Interviewer: The starting design is a 120-residue nanobody with this sequence: DVQLVESGGGLVQAGGSLRLSCAASGFTFRDARMYWGRQAPGKGREWVSFIMANVDIKAYASSVKGRFTISRDNAKNTLYLQMNNLKPEDTALYYCAKFNSDPYYDTDSWGQGTQVTVSS

Its target is YtkD, a putative 8-oxo-dGTP diphosphatase from Bacillales: MFTYKDRAGQRVDLFWEKDRAGMKPTHVIVAALDGGRWLMTVHPGRGLEWPGGKAEPGETIEQAAVREVYEETGITAGNFTFVADYVVHADPPFCKRVFAADILSADENFPLRETEGAAYLAESDWEKSAANLSRHMSDEGMDRIRKKVLADERRRNN

Predicted starting complex, target first:
Amino acid sequence: MFTYKDRAGQRVDLFWEKDRAGMKPTHVIVAALDGGRWLMTVHPGRGLEWPGGKAEPGETIEQAAVREVYEETGITAGNFTFVADYVVHADPPFCKRVFAADILSADENFPLRETEGAAYLAESDWEKSAANLSRHMSDEGMDRIRKKVLADERRRNN
Amino acid sequence: DVQLVESGGGLVQAGGSLRLSCAASGFTFRDARMYWGRQAPGKGREWVSFIMANVDIKAYASSVKGRFTISRDNAKNTLYLQMNNLKPEDTALYYCAKFNSDPYYDTDSWGQGTQVTVSS
């Protein structure tokens, strides 16, 4: 477990093992890495973020991950692997599940509802793109998650 | 102080092309997220195109995707908008704008704009 405060001053607990948070995840974050590049959603005002959002009633957290990535980017992601449970101590508190994922296909003609598209951000460009990241992507917990996904990817490919 | 000065607007026939320029000063241009917005008569401002700092990542409003191209020249502190296949509905005052580095406390900075008028 790792505890910190986000940019809004809310306490956040990261759990590196599944189902240790003591609450079910209601939100998802998808960290999809493909060929050394992160799949990002492009928000004109907020900047770059990993895809994610709230699960709908009756939806599993894995189903929410597939749907949110597709709705935001037109990308079909798959092969989800657990990375972390991310508890935000808001009022009320809620849990986000973070998945790593593979890119399976893209719908280049997908009409976007909330974003103006997808972008790939190379890991080698991450530091010089700091000004482009949304506040949700630029905190200590998200940095630790990113490093874990990179480490897991290196093990999988060696 | 941030200064943004647009140029390149004018009157053009439908199907025509224009290239807008925005000369920027008073900030570190290469580190800024930049965008073009527009305002048609009697309407609110809408964003048109967005370009990230330091990486080749761009976005477009659905109404202009495939027709407009945003670019920047960091050596000249200049933002560009290439507008092709112009339509009468593209008629607007076009603004160059800079996103603020801290969206909690600041509003965006923008120029006075350049008029684009597309005739039938």
């Amino acid at each position: 477990m790792f505890t910190y405060k986000d940019r809004a001053g809310q306490r956040v607990d990261l759990f590196w093992e599944k189902d240790r948070a003591g609450m079910k995840p209601t939100h998802v974050i998808v960290a999809a890495l493909d060929g050394g590049r992160w799949l990002m959603t492009v928000h004109p005002g907020r900047g770059l973020e990993w895809p994610g959002g709230k699960a709908e009633p009756g939806e599993t957290i894995e189903q929410a991950a597939v749907r949110e990535v597709y709705e935001e980017t037109g990308i079909t992601a798959g092969n989800f692997t657990f990375v972390a449970d991310y508890v935000v101590h808001a009022d009320p508190p809620f849990c986000k599940r973070v998945f790593a994922a593979d890119i399976l296909s893209a719908d280049e003609n997908f009409p976007l509802r909330e974003t103006e598209g997808a972008a790939y951000l190379a890991e080698s460009d991450w530091e010089k793109s700091a000004a482009n990241l949304s506040r949700h992507m630029s905190d200590e917990g998200m940095d630790r998650i990113r490093k874990k996904v990179l480490a897991d990817e290196r093990r999988r490919n060696n | 102080d941030v200064q943004l000065v647009e140029s390149g607007g004018g009157l053009v026939q439908a199907g025509g092309s224009l290239r807008l320029s925005c000369a920027a000063s008073g900030f570190t241009f290469r580190d800024a997220r930049m965008y073009w917005g527009r305002q048609a008569p009697g309407k609110g401002r809408e964003w048109v195109s967005f370009i990230m700092a330091n990486v080749d990542i761009k976005a477009y409003a659905s109404s202009v995707k495939g027709r407009f191209t945003i670019s920047r020249d960091n050596a000249k502190n200049t933002l560009y908008l290439q507008m092709n296949n112009l339509k009468p509905e593209d008629t607007a005052l076009y603004y160059c704008a800079k996103f603020n580095s801290d969206p909690y406390y600041d509003t965006d900075s923008w120029g006075q704009g350049t008029q684009v008028t597309v005739s039938s």

How does the nanobody sit on it?

Designer: Its placement is too uncertain for any contact to be assigned. All structures and binding effects here are model predictions, so experiments might show something different. Residues are numbered sequentially along each chain, without an antibody numbering scheme. Each variant is built on the best design so far, the incumbent, and compared with it.

Interviewer: What happens to affinity when Y104G is introduced into the binder's CDR3 loop?

Designer: Predicted affinity holds steady, so the starting design stays. Glycine removes an aromatic ring and frees the backbone, but without a reliable pose I can't say what either residue touches.

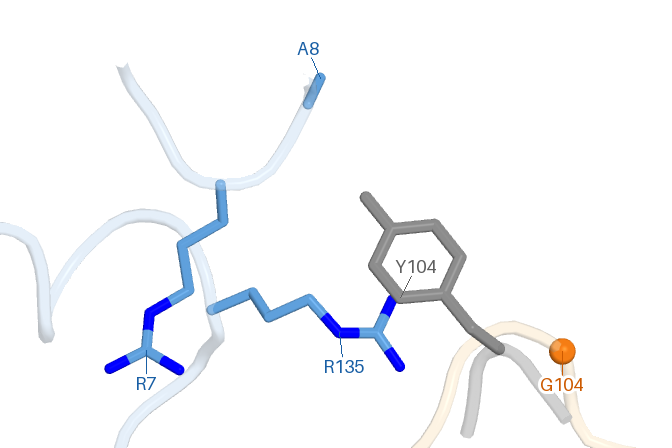
Y104G is shown with the old side chain in gray, the new residue in orange, and target residues Arg7, Ala8 and Arg135 in blue. These views use one predicted model apiece and draw its polar contacts as dashes; the description keeps to bonds found in a majority of the models.

Interviewer: Would V55Q, in CDR2, be worth keeping?

Designer: No, modelled binding declines. A compact hydrophobic side chain becomes a longer, polar one. That may cost some nonpolar contact, though neither design is placed well enough to tell.

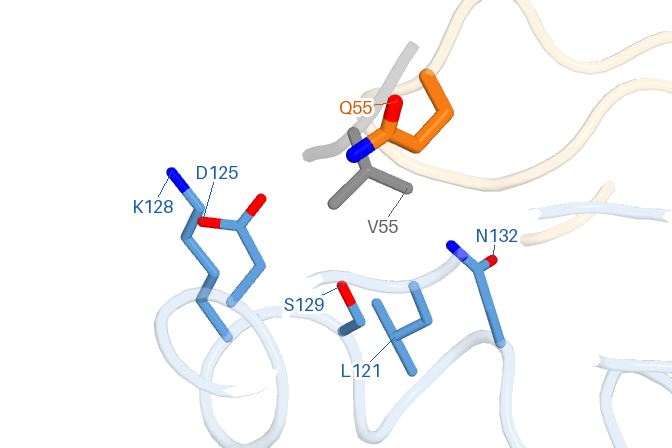
V55Q is shown with target residues Leu121, Asp125, Lys128, Ser129 and Asn132.

Interviewer: How does N54D, next door, stack up against the incumbent?

Designer: It falls behind in predicted binding. Aspartate keeps roughly the shape of asparagine, but adds a negative charge and gives up a hydrogen bond donor. With the pose unresolved, either could matter.

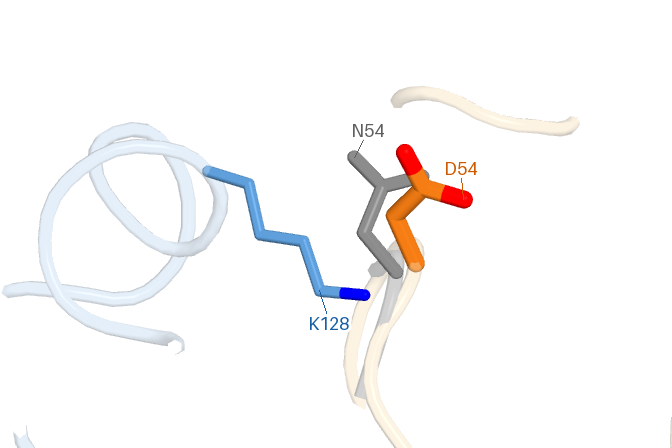
N54D is shown with the target's Lys128.

Interviewer: What is the expected outcome of A53Q, also in CDR2?

Designer: Binding is likely impaired. Glutamine needs much more room than alanine's methyl group, although there are no dependable contacts to show whether crowding is the cause.

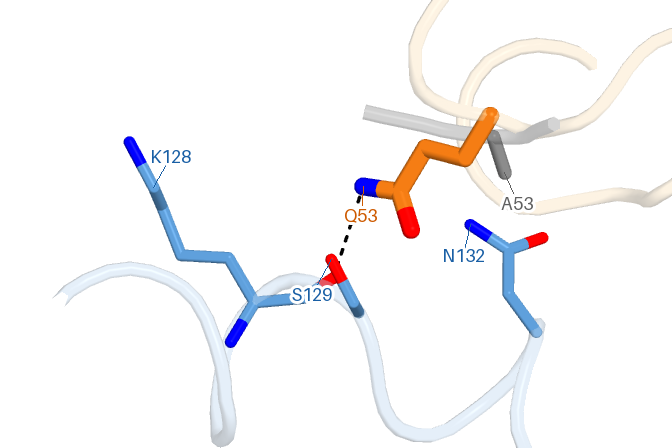
A53Q is shown with target residues Lys128, Ser129 and Asn132.

Interviewer: Does the A53T variant retain less affinity than the incumbent?

Designer: Yes, it is predicted to retain less, and its placement is still unclear. Threonine and glutamine are both larger and more polar than alanine, so this position may prefer something small. The binder keeps Ala53.

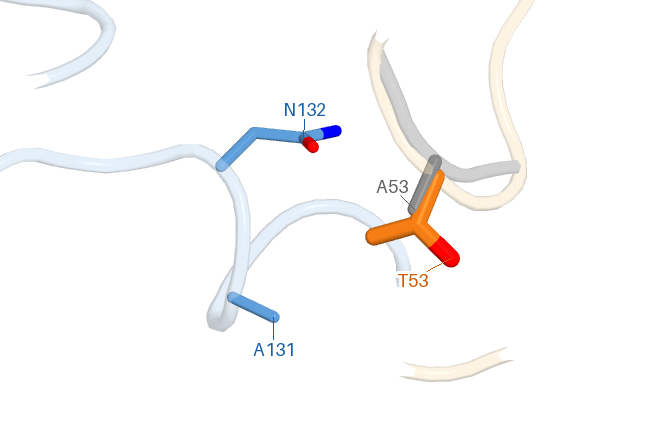
A53T is shown with target residues Ala131 and Asn132.

Interviewer: What does F50V, at the start of CDR2, do to affinity?

Designer: Predicted affinity rises, and this variant becomes the incumbent. The nanobody now has a credible pose, with its Val50 just grazing the target's Val42 and Pro44. Since valine makes so little contact itself, I suspect that removing the bulky ring lets the surrounding surface settle against the target.

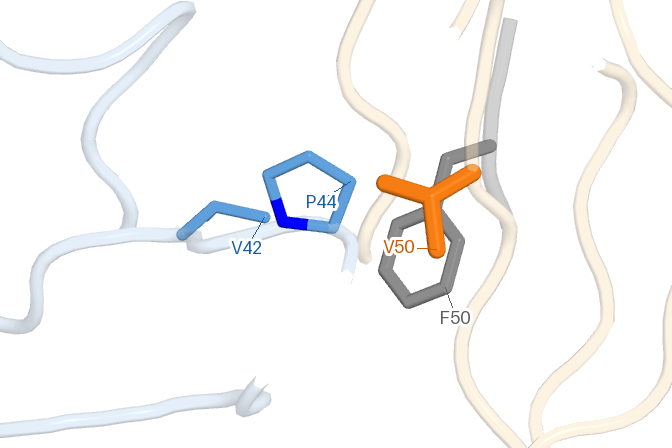
F50V is shown with target residues Val42 and Pro44.

Interviewer: If D108F were adopted in CDR3, would it be worth keeping?

Designer: Yes, computed binding improves, so it is carried forward with F50V. Neither the aspartate nor the phenylalanine touches the target consistently, which suggests an indirect effect, perhaps through loop shape. Elsewhere, the binder's Arg33 gains a hydrogen bond to the backbone of target Ala131 and rests against target Asn132. The binder's Tyr35 gains one to the backbone of target Pro44, while its Phe99 loses close contact with target Gly45.

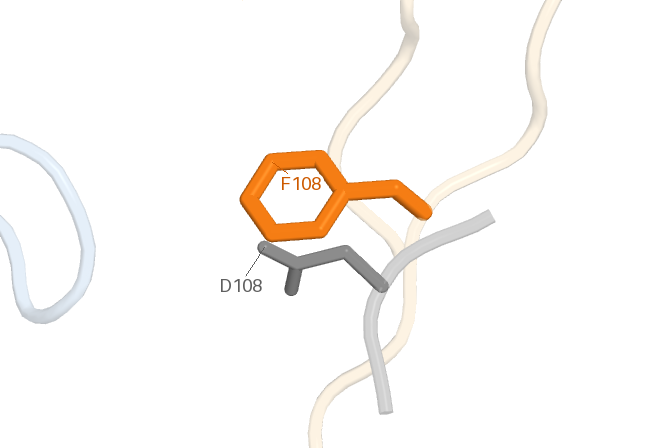
D108F is shown with no target residue near enough to be drawn.

Interviewer: How does a variant with both A53H and I57L in CDR2 compare?

Designer: It is far behind in predicted binding. In the incumbent, the backbone of binder Ala53 hydrogen bonds to target Asn132, and binder Ile57 nestles against the target's hydrophobic Leu48, Ala119 and Leu121. The variant no longer has a trustworthy pose. Histidine may be too large, in line with the earlier substitutions at 53, or leucine's different branching may fit poorly. Their effects can't be separated.

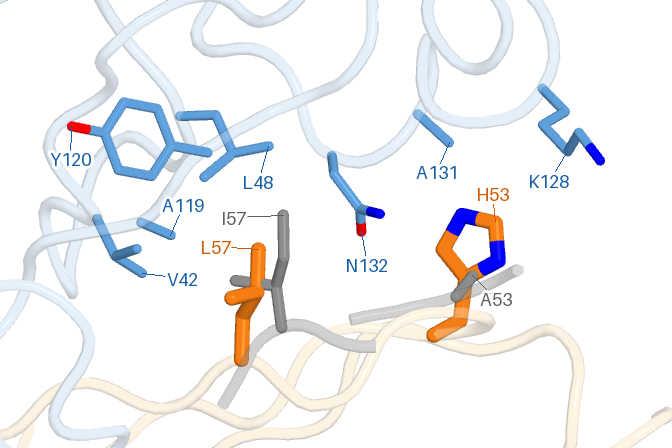
A53H and I57L are shown with target residues including Leu48, Ala119, Lys128 and Asn132.

Interviewer: What should we expect from Y104D in CDR3?

Designer: Binding is likely comparable, so the incumbent stays. Tyrosine and aspartate each only brush the target's Arg135, and the new negative charge forms no salt bridge with it. Together with the glycine result, this suggests that the side chain at 104 matters little.

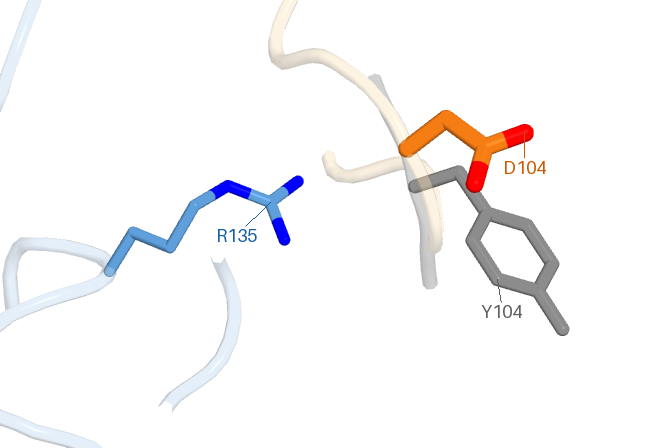
Y104D is shown with the target's Arg135.

Interviewer: Does pairing N54E with V55T in CDR2 leave less affinity?

Designer: Yes, far less is predicted. The binder's Asn54 lies against target Lys128 and hydrogen bonds to its backbone. Glutamate keeps the contact but loses the bond, plausibly because its side chain cannot donate one. The binder's Val55 leans on target Asp125, whereas threonine only skims target Ser129 and Asn132. Either change along this target helix could be responsible.

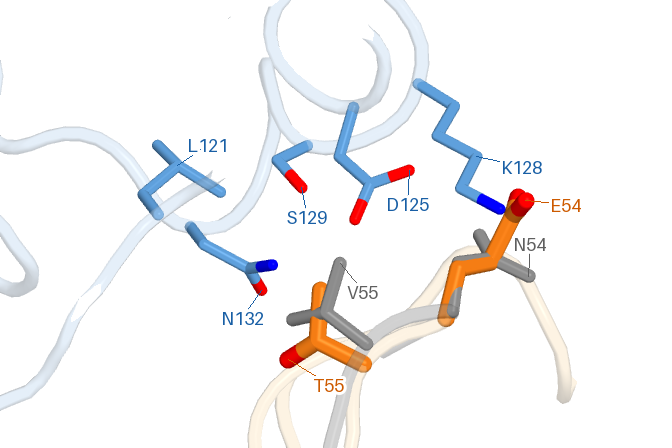
N54E and V55T are shown with target residues Leu121, Asp125, Lys128, Ser129 and Asn132.

Interviewer: What happens to affinity with N54W and V55Q together?

Designer: Modelled affinity falls. Tryptophan loses the backbone hydrogen bond and hardly reaches target Lys128. Glutamine trades valine's snug contact for glancing ones with the target's Asp125, Lys128, Ser129 and Asn132. Larger side chains seem to fit this helix less closely, though I can't divide the loss between them.

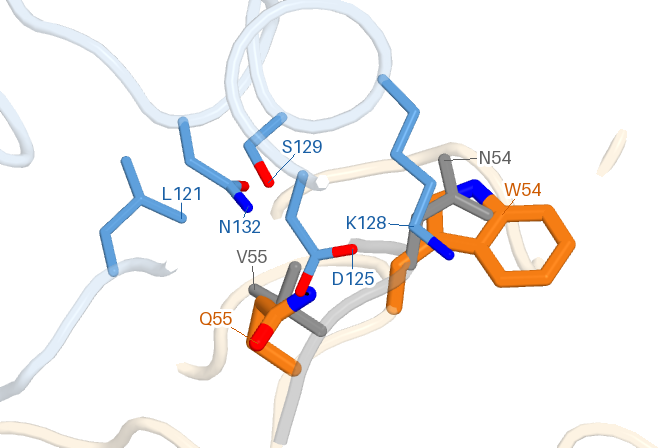
N54W and V55Q are shown with target residues Leu121, Asp125, Lys128, Ser129 and Asn132.

Interviewer: Would F99H and Y105E, both in CDR3, be worth adopting?

Designer: Yes, predicted binding improves, and both join the incumbent. Their own contacts don't explain it. Histidine, like phenylalanine, lightly touches target Gly45 and Ala131, and glutamate, like tyrosine, only grazes target Arg135.

The differences lie elsewhere. The binder's Ala59 now meets target Glu116, the backbone of its Ala61 hydrogen bonds to that glutamate, and its Phe108 settles on target Gly45. A hydrogen bond from the binder's Asp102 backbone to target Arg135 is lost. The pair may shift how the nanobody sits, but neither substitution can take the credit alone.

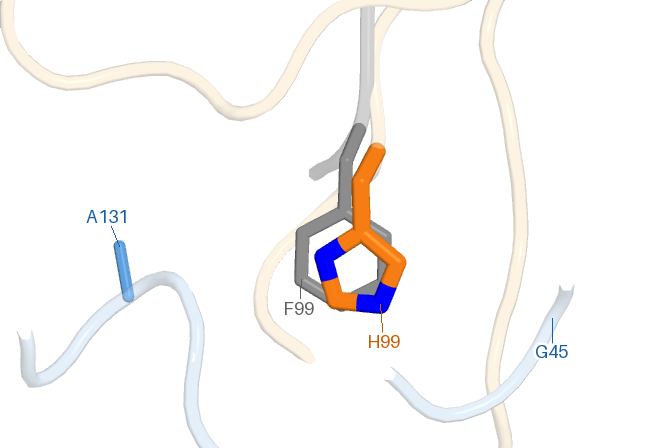
F99H is shown with target residues Gly45 and Ala131.

Interviewer: How does R33T, in CDR1, stack up against that incumbent?

Designer: It is far behind in computed binding. Threonine keeps a hydrogen bond to the backbone of target Ala131, and replaces arginine's packing against target Asn132 with another hydrogen bond. The binder's Tyr104 picks up contact with target Ala8, but its Ile57 comes away from target Leu48. My inference is that the long arginine supports a fit, including that hydrophobic contact, which the added bond cannot make up for.

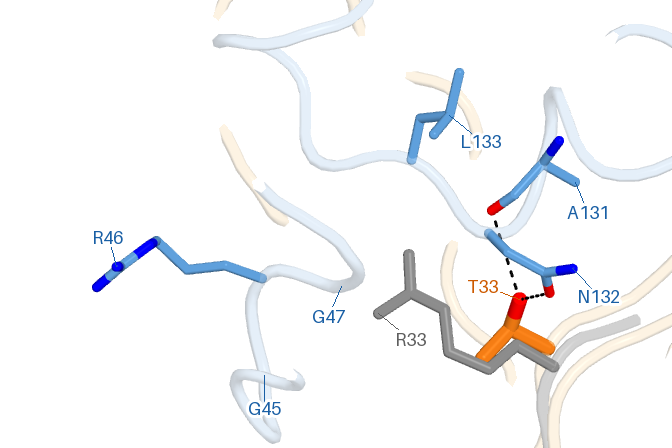
R33T is shown with target residues including Gly45, Ala131, Asn132 and Leu133.

Interviewer: What is the expected result of V55N?

Designer: Binding is likely to be severely impaired. Asparagine hydrogen bonds to target Ser129 instead of resting on target Asp125 as valine does. The binder's Ala59 and Ala61 also lose their hold on target Glu116. A polar group must shed water to bond at an interface, so the new bond may gain little against those losses.

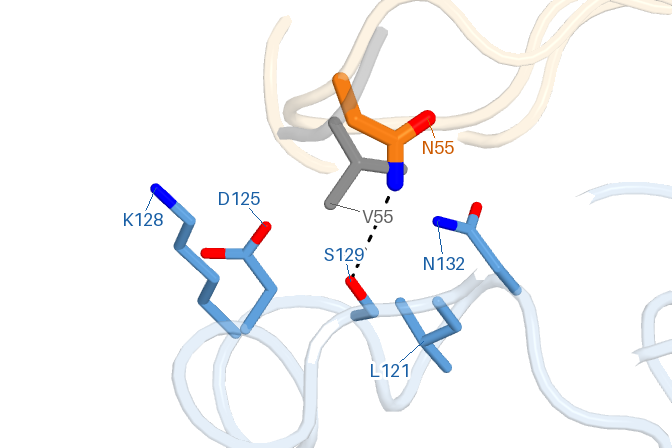
V55N is shown with target residues Leu121, Asp125, Lys128, Ser129 and Asn132.

Interviewer: Does a variant with V55Y in CDR2 and H99M in CDR3 retain less affinity?

Designer: Yes, much less in the prediction. Tyrosine keeps the contact with target Asp125 and adds a hydrogen bond to it, while methionine loses histidine's light touch on the target. The binder's Arg33 gains bonds to the backbones of target Asn132 and Leu133, and its Met52 meets target Gly47. However, binder Ala61 loses its bond to target Glu116, and binder Phe108 leaves target Gly45. Those losses may outweigh the gains, with either substitution possibly to blame.

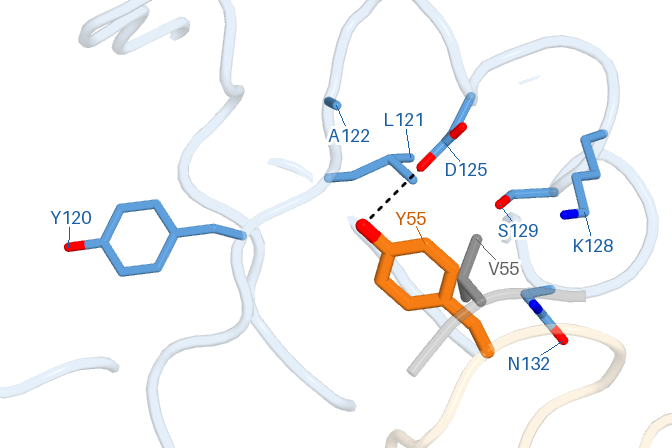
V55Y is shown with target residues including Leu121, Asp125, Lys128 and Ser129.

Interviewer: What happens to affinity when V55S is combined with E105G in CDR3?

Designer: Predicted affinity falls sharply. Serine makes no lasting contact where valine meets target Asp125, and glycine, like glutamate, only brushes target Arg135. The binder's Met52 gains contact with target Gly47, but its Ala59 and Ala61 release target Glu116, and its Phe108 parts from target Gly45. Lost packing at 55, a looser CDR3, or both could be the cause.

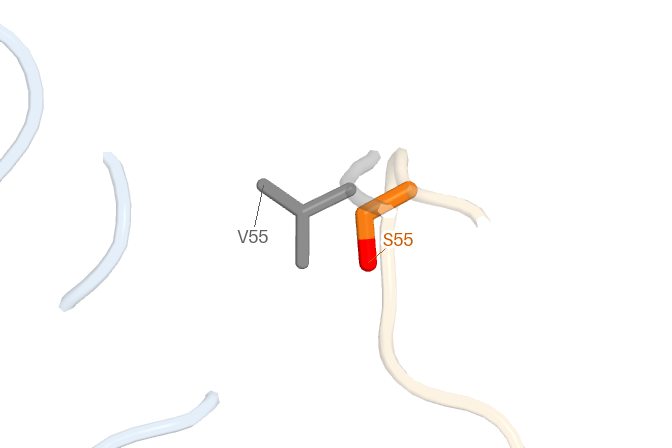
V55S is shown with the old binder laid onto the new pose and no target residue near enough to be drawn.

Interviewer: Which design comes out best overall?

Designer: The one carrying F50V, D108F, F99H and Y105E. It is predicted to bind far better than the start, with moderate confidence in its modelled interface. Its sequence is: DVQLVESGGGLVQAGGSLRLSCAASGFTFRDARMYWGRQAPGKGREWVSVIMANVDIKAYASSVKGRFTISRDNAKNTLYLQMNNLKPEDTALYYCAKHNSDPYEDTFSWGQGTQVTVSS

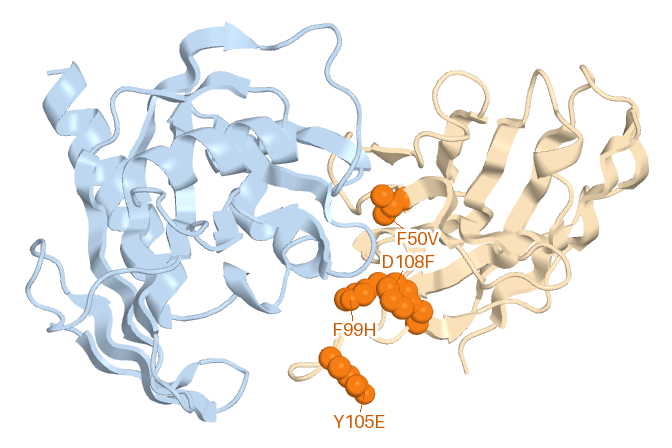
The whole final complex is shown with the target in pale blue, the binder in pale orange, and the side chains changed by F50V, F99H, Y105E and D108F as orange spheres.

Interviewer: What does this target want from a binder?

Designer: The predictions favor a CDR2 that fits closely against the target's helical stretch from Asp125 to Asn132. On the binder, that means a small Ala53 whose backbone bonds to target Asn132, a hydrogen bond donor like Asn54 for the backbone of target Lys128, and a compact, nonpolar Val55. The binder's hydrophobic Met52 and Ile57 cover target Leu48, and its long Arg33 reaches target Ala131 and Asn132.

Around that core, the binder's aromatic Tyr35, Trp47 and Phe108 lie against the target loop at Pro44 and Gly45, and its Ala59 and the backbone of its Ala61 engage target Glu116. Target Arg135 takes a salt bridge from the binder's acidic Asp106 and a hydrogen bond with the backbone at binder position 104, where the side chain seems free to vary. The predictions also favor valine over phenylalanine at binder position 50, and His99 with Glu105 as a pair, although these hardly touch the target.

They argue against enlarging binder position 53, putting an acid at 54, putting polar or larger residues at 55, or shortening Arg33 to threonine, though some of that evidence comes from paired substitutions. They also discourage accepting a new hydrogen bond at the expense of existing contacts with the target's Leu48, Glu116 or Gly45.